Client: The target is a gas vesicle protein, with this sequence: MKHSVKDAREDPAEPYPRDAYLSTLVKFAEGNLEIGMTLFIRGTVIAGTMISGRKYFEELSRQMRSASIQGSSDPADLQDVLGRAMMDFADMYPKAGEESEPGSPPRSFLHLRNARIFQAANHLRSNGQLMRLRLDAVDGYFMGNIE

The starting minibinder is: SEEKEKRLIEMLKVMFEQWDENPEMAEIFEKEGVDKMKKEFAEYAKKKGIEPEILQEFLEFLEEEDKKE

Co-folded model of the target and the binder:
Amino acid sequence: MKHSVKDAREDPAEPYPRDAYLSTLVKFAEGNLEIGMTLFIRGTVIAGTMISGRKYFEELSRQMRSASIQGSSDPADLQDVLGRAMMDFADMYPKAGEESEPGSPPRSFLHLRNARIFQAANHLRSNGQLMRLRLDAVDGYFMGNIE
Amino acid sequence: SEEKEKRLIEMLKVMFEQWDENPEMAEIFEKEGVDKMKKEFAEYAKKKGIEPEILQEFLEFLEEEDKKE
Repeated sequence: MKHSVKDAREDPAEPYPRDAYLSTLVKFAEGNLEIGMTLFIRGTVIAGTMISGRKYFEELSRQMRSASIQGSSDPADLQDVLGRAMMDFADMYPKAGEESEPGSPPRSFLHLRNARIFQAANHLRSNGQLMRLRLDAVDGYFMGNIE
Repeated sequence: SEEKEKRLIEMLKVMFEQWDENPEMAEIFEKEGVDKMKKEFAEYAKKKGIEPEILQEFLEFLEEEDKKE
């Protein structure tokens, strides 16, 4: 039996089964538990540490601001402007330990720190990256970082 | 602390094992929260040999994460 109480609209052509396990892991990551994950996406394996969306944008902001290398303190510095915008996105997320409003929509994205990408039978990159991924793009997963 | 996070993650795996055996628990957790499922989970965890201190730590974590208005 399906009952779509929270969302006014899903894909009208078919019911979308929710993955309660992945959704629960994302919920706890938004509560600041950091969870090693290995994800399968269209034949690609991505391994990293799942973190909150707030941490993702805070870390991204720091990376953009630290990459401002020209030594300019001009407020119009593009990387500093982008870093401030990323902090605005971070502020859209609740702080650790704060309550979410009842009836909030399910999260649609997960966020990884130090994500490494493994493609086909070969390792593609060894550099860790910040990544933001749609939940509905995940074909499979398990807990644990494969490195 | 890293040790606390490690214990919490291991308990998440135990909770998912319960959900594999009884999918209704996943739905109850999502829709109704920790209070509705914690007695059954506590009994499941005891059968798995989980130490009471670790179980209590996990239940407190769930209640804090599920804190609501």

Consultant: All the structures and binding changes here are computed predictions, with no measurement to confirm them.

Client: Would F16M leave the binder holding the target any differently from the starting sequence?

Consultant: Yes, it is predicted to bind far more weakly. Phe16, in binder helix 1, lies against target Tyr21, Thr24, Leu25 and Met143. With methionine, the binder has no reliable placement. A flexible chain probably cannot fill this hydrophobic site as a broad ring does.

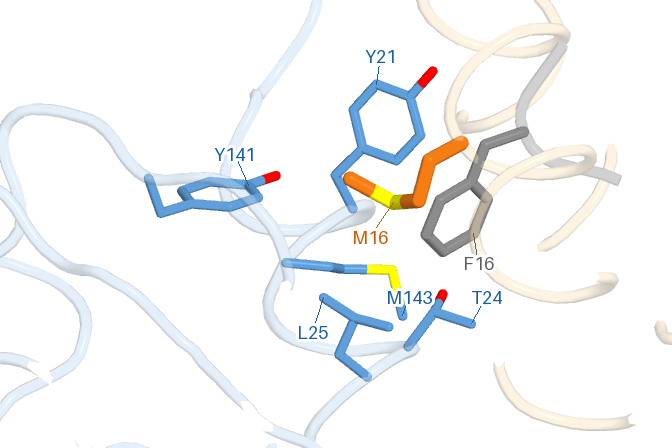
F16M is shown with the old side chain gray, the new one orange, and target Tyr21, Thr24, Leu25, Tyr141 and Met143 blue. In every panel, a dashed line is a polar contact in that particular model; some don't hold up in repeat predictions, and the text doesn't count them.

Client: Is F16Q beneficial, detrimental or neutral?

Consultant: Detrimental, by prediction. Glutamine puts a polar amide where the ring meets largely nonpolar surfaces, and again the binding arrangement is uncertain. The contacts don't explain why it costs less than methionine. Phe16 stays.

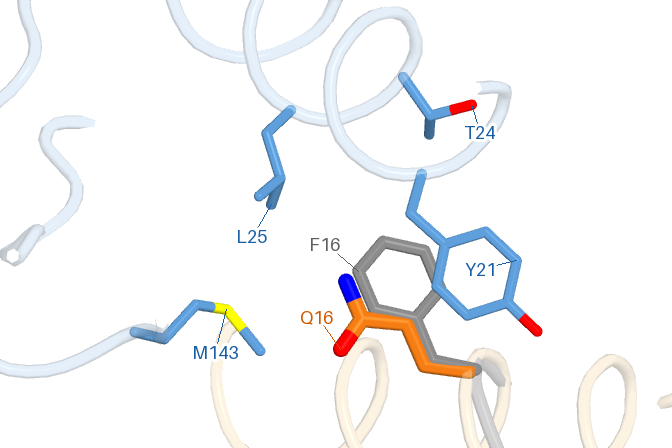
F16Q is overlaid on the earlier pose, beside target Tyr21, Thr24, Leu25 and Met143.

Client: How does the E5N variant compare with the parent sequence in affinity?

Consultant: It is predicted to outperform it by a wide margin, and becomes the parent sequence. In helix 1, Glu5 rests against target Leu33, whereas Asn5 hydrogen-bonds to the backbone of target Glu34. A short, neutral amide plausibly anchors this loop while removing a negative charge near an acidic residue. Elsewhere, binder Phe58 gains contact with target Phe28, and binder Asp20 loses its packing against target Tyr21.

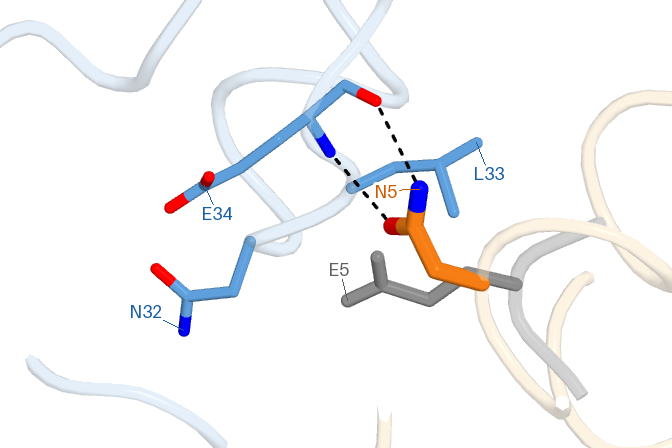
E5N is shown with target Asn32, Leu33 and Glu34.

Client: Does binding get worse or better with F61I?

Consultant: Much worse, the prediction says. Phe61, in helix 4, spans target Phe28 and Leu33, but isoleucine reaches only Phe28. Binder Ile9 also loses target Leu33, and binder Phe29 loses Phe28. New contacts from binder Leu8 to Phe28 and binder Glu65 to target Lys27 apparently cannot replace a ring bridging the target's helix and loop. Phe61 is kept.

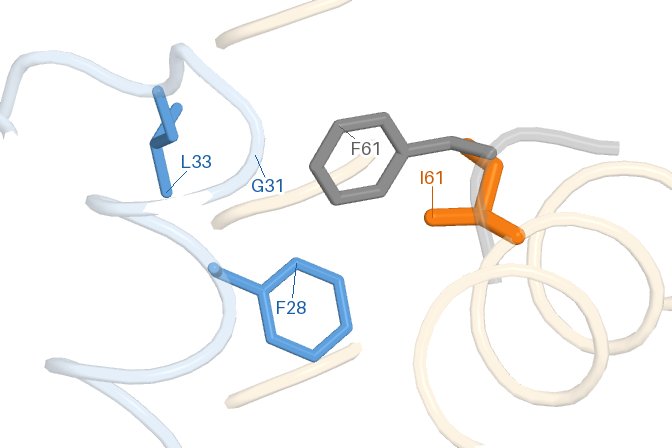
F61I is shown with target Phe28, Gly31 and Leu33.

Client: How's binding affected by F16L?

Consultant: Very negatively in the prediction, so the edit is dropped. Leucine yields no dependable model of the complex to set against the ring's contacts with target Tyr21, Thr24, Leu25 and Met143. Together with methionine and glutamine, it suggests that this site needs phenylalanine's size and flat shape, beyond mere hydrophobicity.

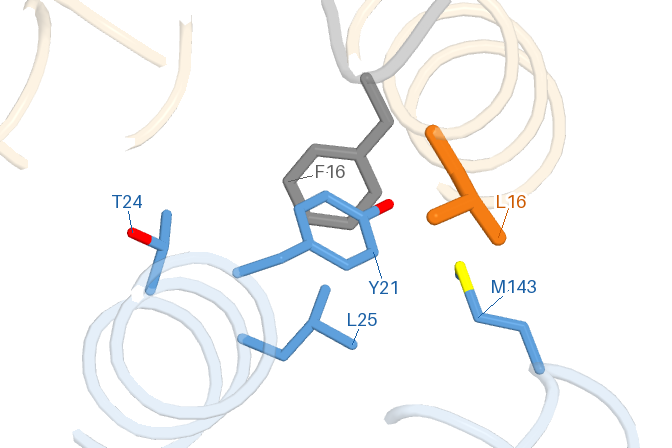
F16L is shown with target Tyr21, Thr24, Leu25 and Met143.

Client: Which direction does binding move with E65I?

Consultant: Upward, as computed, and the edit joins E5N in the parent sequence. Glu65, in helix 4, touches target Gly31, while isoleucine settles against target Lys27 and Phe28. Its branched hydrocarbon likely suits the aromatic ring and the nonpolar stem of the lysine. Binder Phe61 also picks up target Gly31, though binder Phe29 loses contact with Phe28.

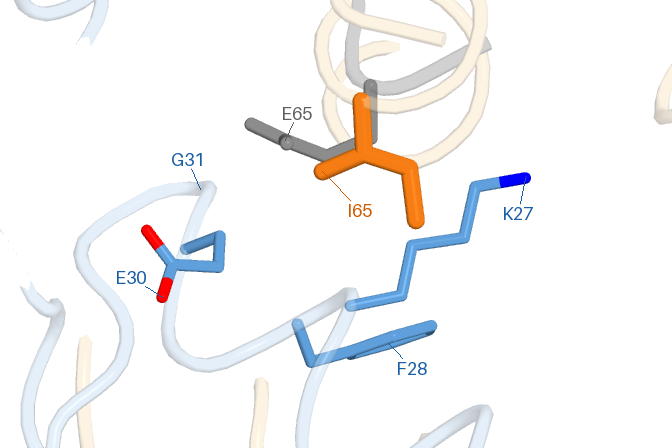
E65I is shown with target Lys27, Phe28, Glu30 and Gly31.

Client: Would K13E make the binder bind any differently?

Consultant: No, predicted binding is essentially the same, and Lys13 stays. Both side chains reach from helix 1 to target Met143. Since reversing the charge matters so little, that contact probably relies on their carbon stems.

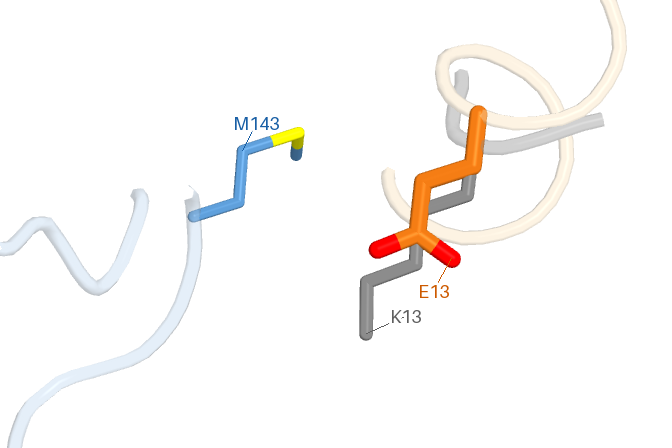
K13E is shown with target Met143.

Client: Which label fits I65V: beneficial, detrimental or neutral?

Consultant: Neutral, as modelled. Valine keeps isoleucine's contacts with target Lys27 and Phe28, so a smaller branched side chain seems sufficient. Binder Phe61 gains target Leu33 and binder Lys68 gains packing against target Glu30, while binder Met15 loses Phe28. The parent sequence retains Ile65.

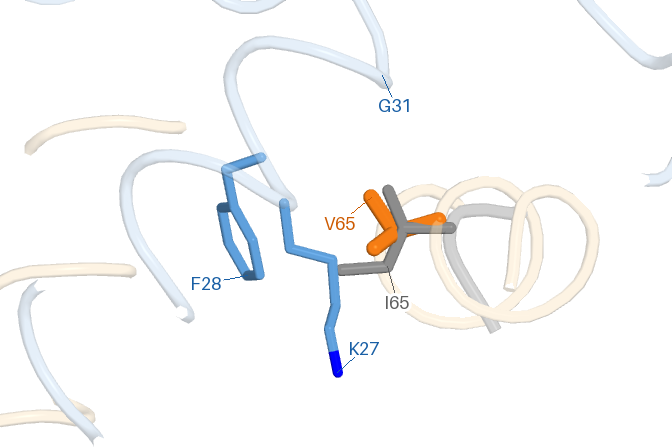
I65V is shown with target Lys27, Phe28 and Gly31.

Client: How does the binder's E30D variant compare with the parent sequence?

Consultant: Its predicted affinity falls far short. Binder Glu30, in helix 2, sits against target Ala20, and with aspartate the binder cannot be placed with confidence. The charge is unchanged, so the shorter reach may be responsible.

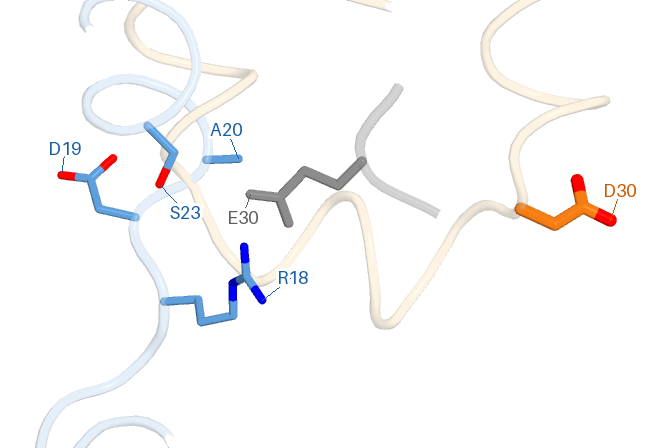
E30D is overlaid on the earlier pose, beside target Arg18, Asp19, Ala20 and Ser23.

Client: Is binding better or worse with E30S?

Consultant: It is expected to be far worse, so binder Glu30 stays. Serine is shorter still, is uncharged, and also leaves the pose unresolved. The Ala20 contact alone hardly explains such losses. In the starting design this glutamate forms a salt bridge with target Arg18, so reach toward that charge might matter, although the parent sequence's model lacks the bridge.

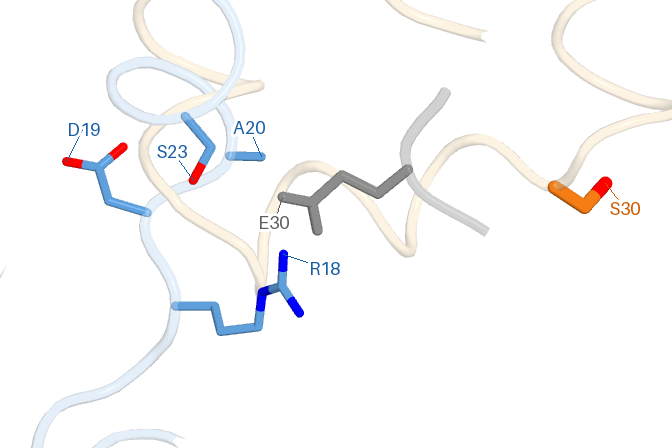
E30S is overlaid on the earlier pose, beside target Arg18, Asp19, Ala20 and Ser23.

Client: How is binding affected by K13I?

Consultant: It isn't, really, in the prediction. Isoleucine touches target Met143 just as lysine and glutamate do, so this position appears tolerant of quite different chemistry. Lys13 remains.

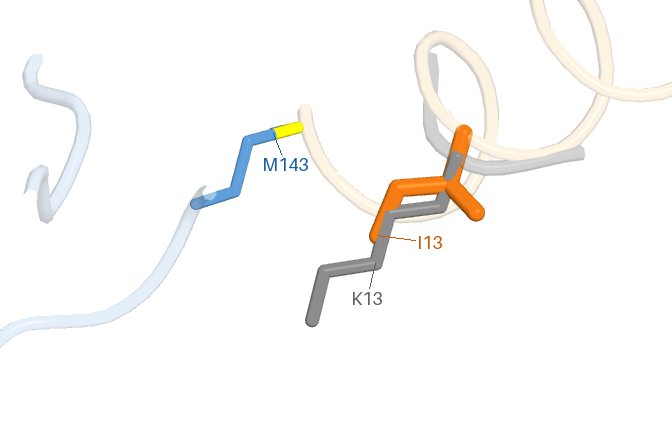
K13I is shown with target Met143.

Client: Which way does K68M move binding?

Consultant: Predicted binding goes up, and the edit is carried forward. Lys68, at the end of helix 4, hydrogen-bonds to the backbone of target Glu30 and, through its own backbone, to target Ser100. Methionine instead nestles among target Glu30, Gly31, Pro94 and Ala96, and binder Glu69 gains a salt bridge with target Arg107. The nonpolar packing and new charge pair seem to outweigh the lost hydrogen bonds.

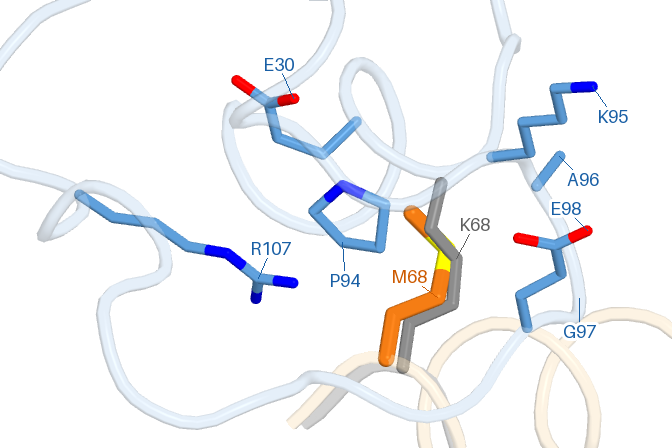
K68M is shown with target Glu30, Pro94 through Glu98, and Arg107.

Client: Would N5K bind any differently from the parent sequence?

Consultant: Yes, more weakly, as computed. Lysine gives up the hydrogen bond to target Glu34's backbone and leans on target Leu33, which binder Phe61 now also touches. The original glutamate sits similarly, suggesting that long side chains of either charge miss the bond asparagine makes. Asn5 is kept.

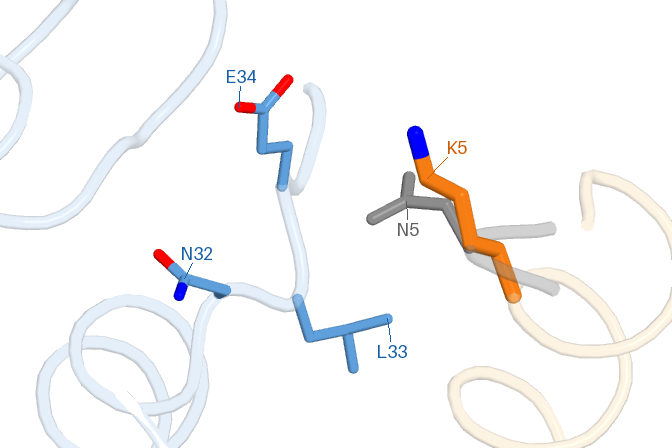
N5K is shown with target Asn32, Leu33 and Glu34.

Client: Would you call E64V beneficial, detrimental or neutral?

Consultant: Neutral, by prediction, so Glu64 stays. This helix 4 position trades contact with target Gly97 for neighbouring Ala96, while binder Met68 loses target Gly31. Swapping one small loop contact for another apparently offers no net gain.

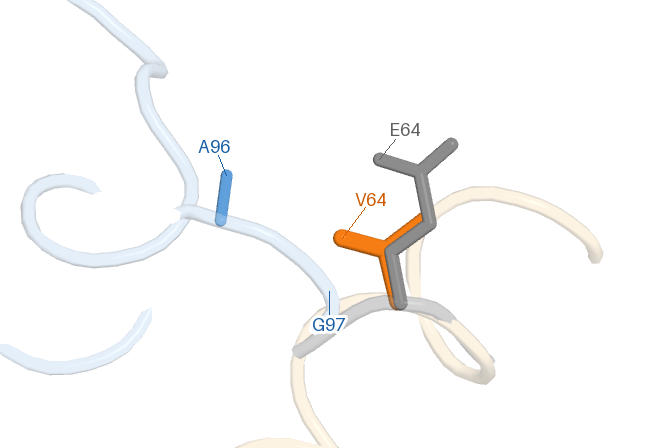
E64V is shown with target Ala96 and Gly97.

Client: How does I65Q compare with the parent sequence in affinity?

Consultant: It is predicted to fall short. Glutamine keeps target Phe28 and hydrogen-bonds to target Gly31's backbone, but loses target Lys27. Binder Phe29 gains Phe28, binder Phe61 shifts from Gly31 to target Leu33, and binder Met68 loses target Ala96. With glutamate also poorer and valine comparable, a branched nonpolar side chain seems preferable here, and Ile65 remains.

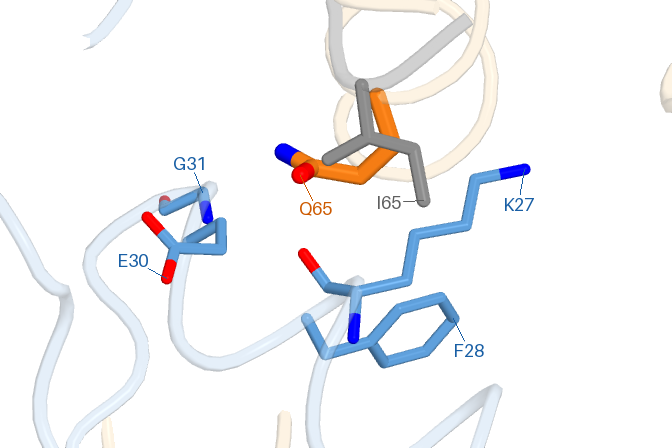
I65Q is shown with target Lys27, Phe28, Glu30 and Gly31.

Client: In which direction does E69D take binding?

Consultant: Nowhere; predicted binding stays flat. At the binder's C-terminus, aspartate loses glutamate's packing against target Lys27 but preserves the salt bridges to target Lys27 and Arg107. The chain end can probably adjust to either length. Glu69 stays.

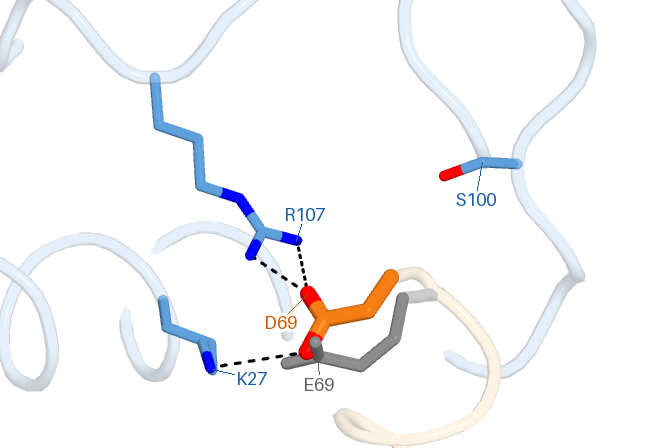
E69D is shown with target Lys27, Ser100 and Arg107.

Client: Which design ranks best overall?

Consultant: E5N/E65I/K68M, which has a confidently modelled interface and is predicted to bind far better than the start. Its sequence is: SEEKNKRLIEMLKVMFEQWDENPEMAEIFEKEGVDKMKKEFAEYAKKKGIEPEILQEFLEFLEEIDKME

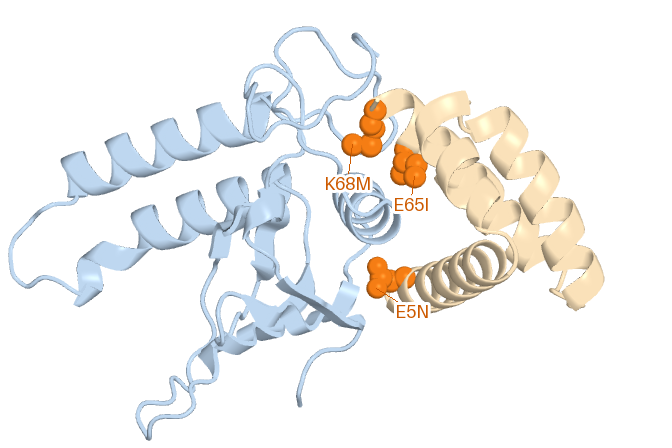
The whole complex is shown with the target pale blue, the binder pale orange, and the E5N/E65I/K68M side chains as orange spheres.

Client: What does this target want from a binder?

Consultant: The predictions favor an aromatic core. Binder Phe16 fills the site formed by target Tyr21, Thr24, Leu25 and Met143, and binder Phe61 lies against target Phe28. Binder Trp19 adjoins the first site, and Leu12, Phe58 and Leu62 the second, though no variant tests them.

Around that core, they favor asparagine at binder position 5 to bond with the target's backbone, full-length glutamate at 30, isoleucine or valine at 65, and methionine at 68 against the target's Pro94 loop. Either acidic residue serves at 69, and positions 13 and 64 accept the charged and nonpolar residues tried.

They argue against replacing the rings at 16 and 61 with nonaromatic side chains, shortening residue 30, putting long charged residues at 5, or making 65 polar, even when that adds a hydrogen bond.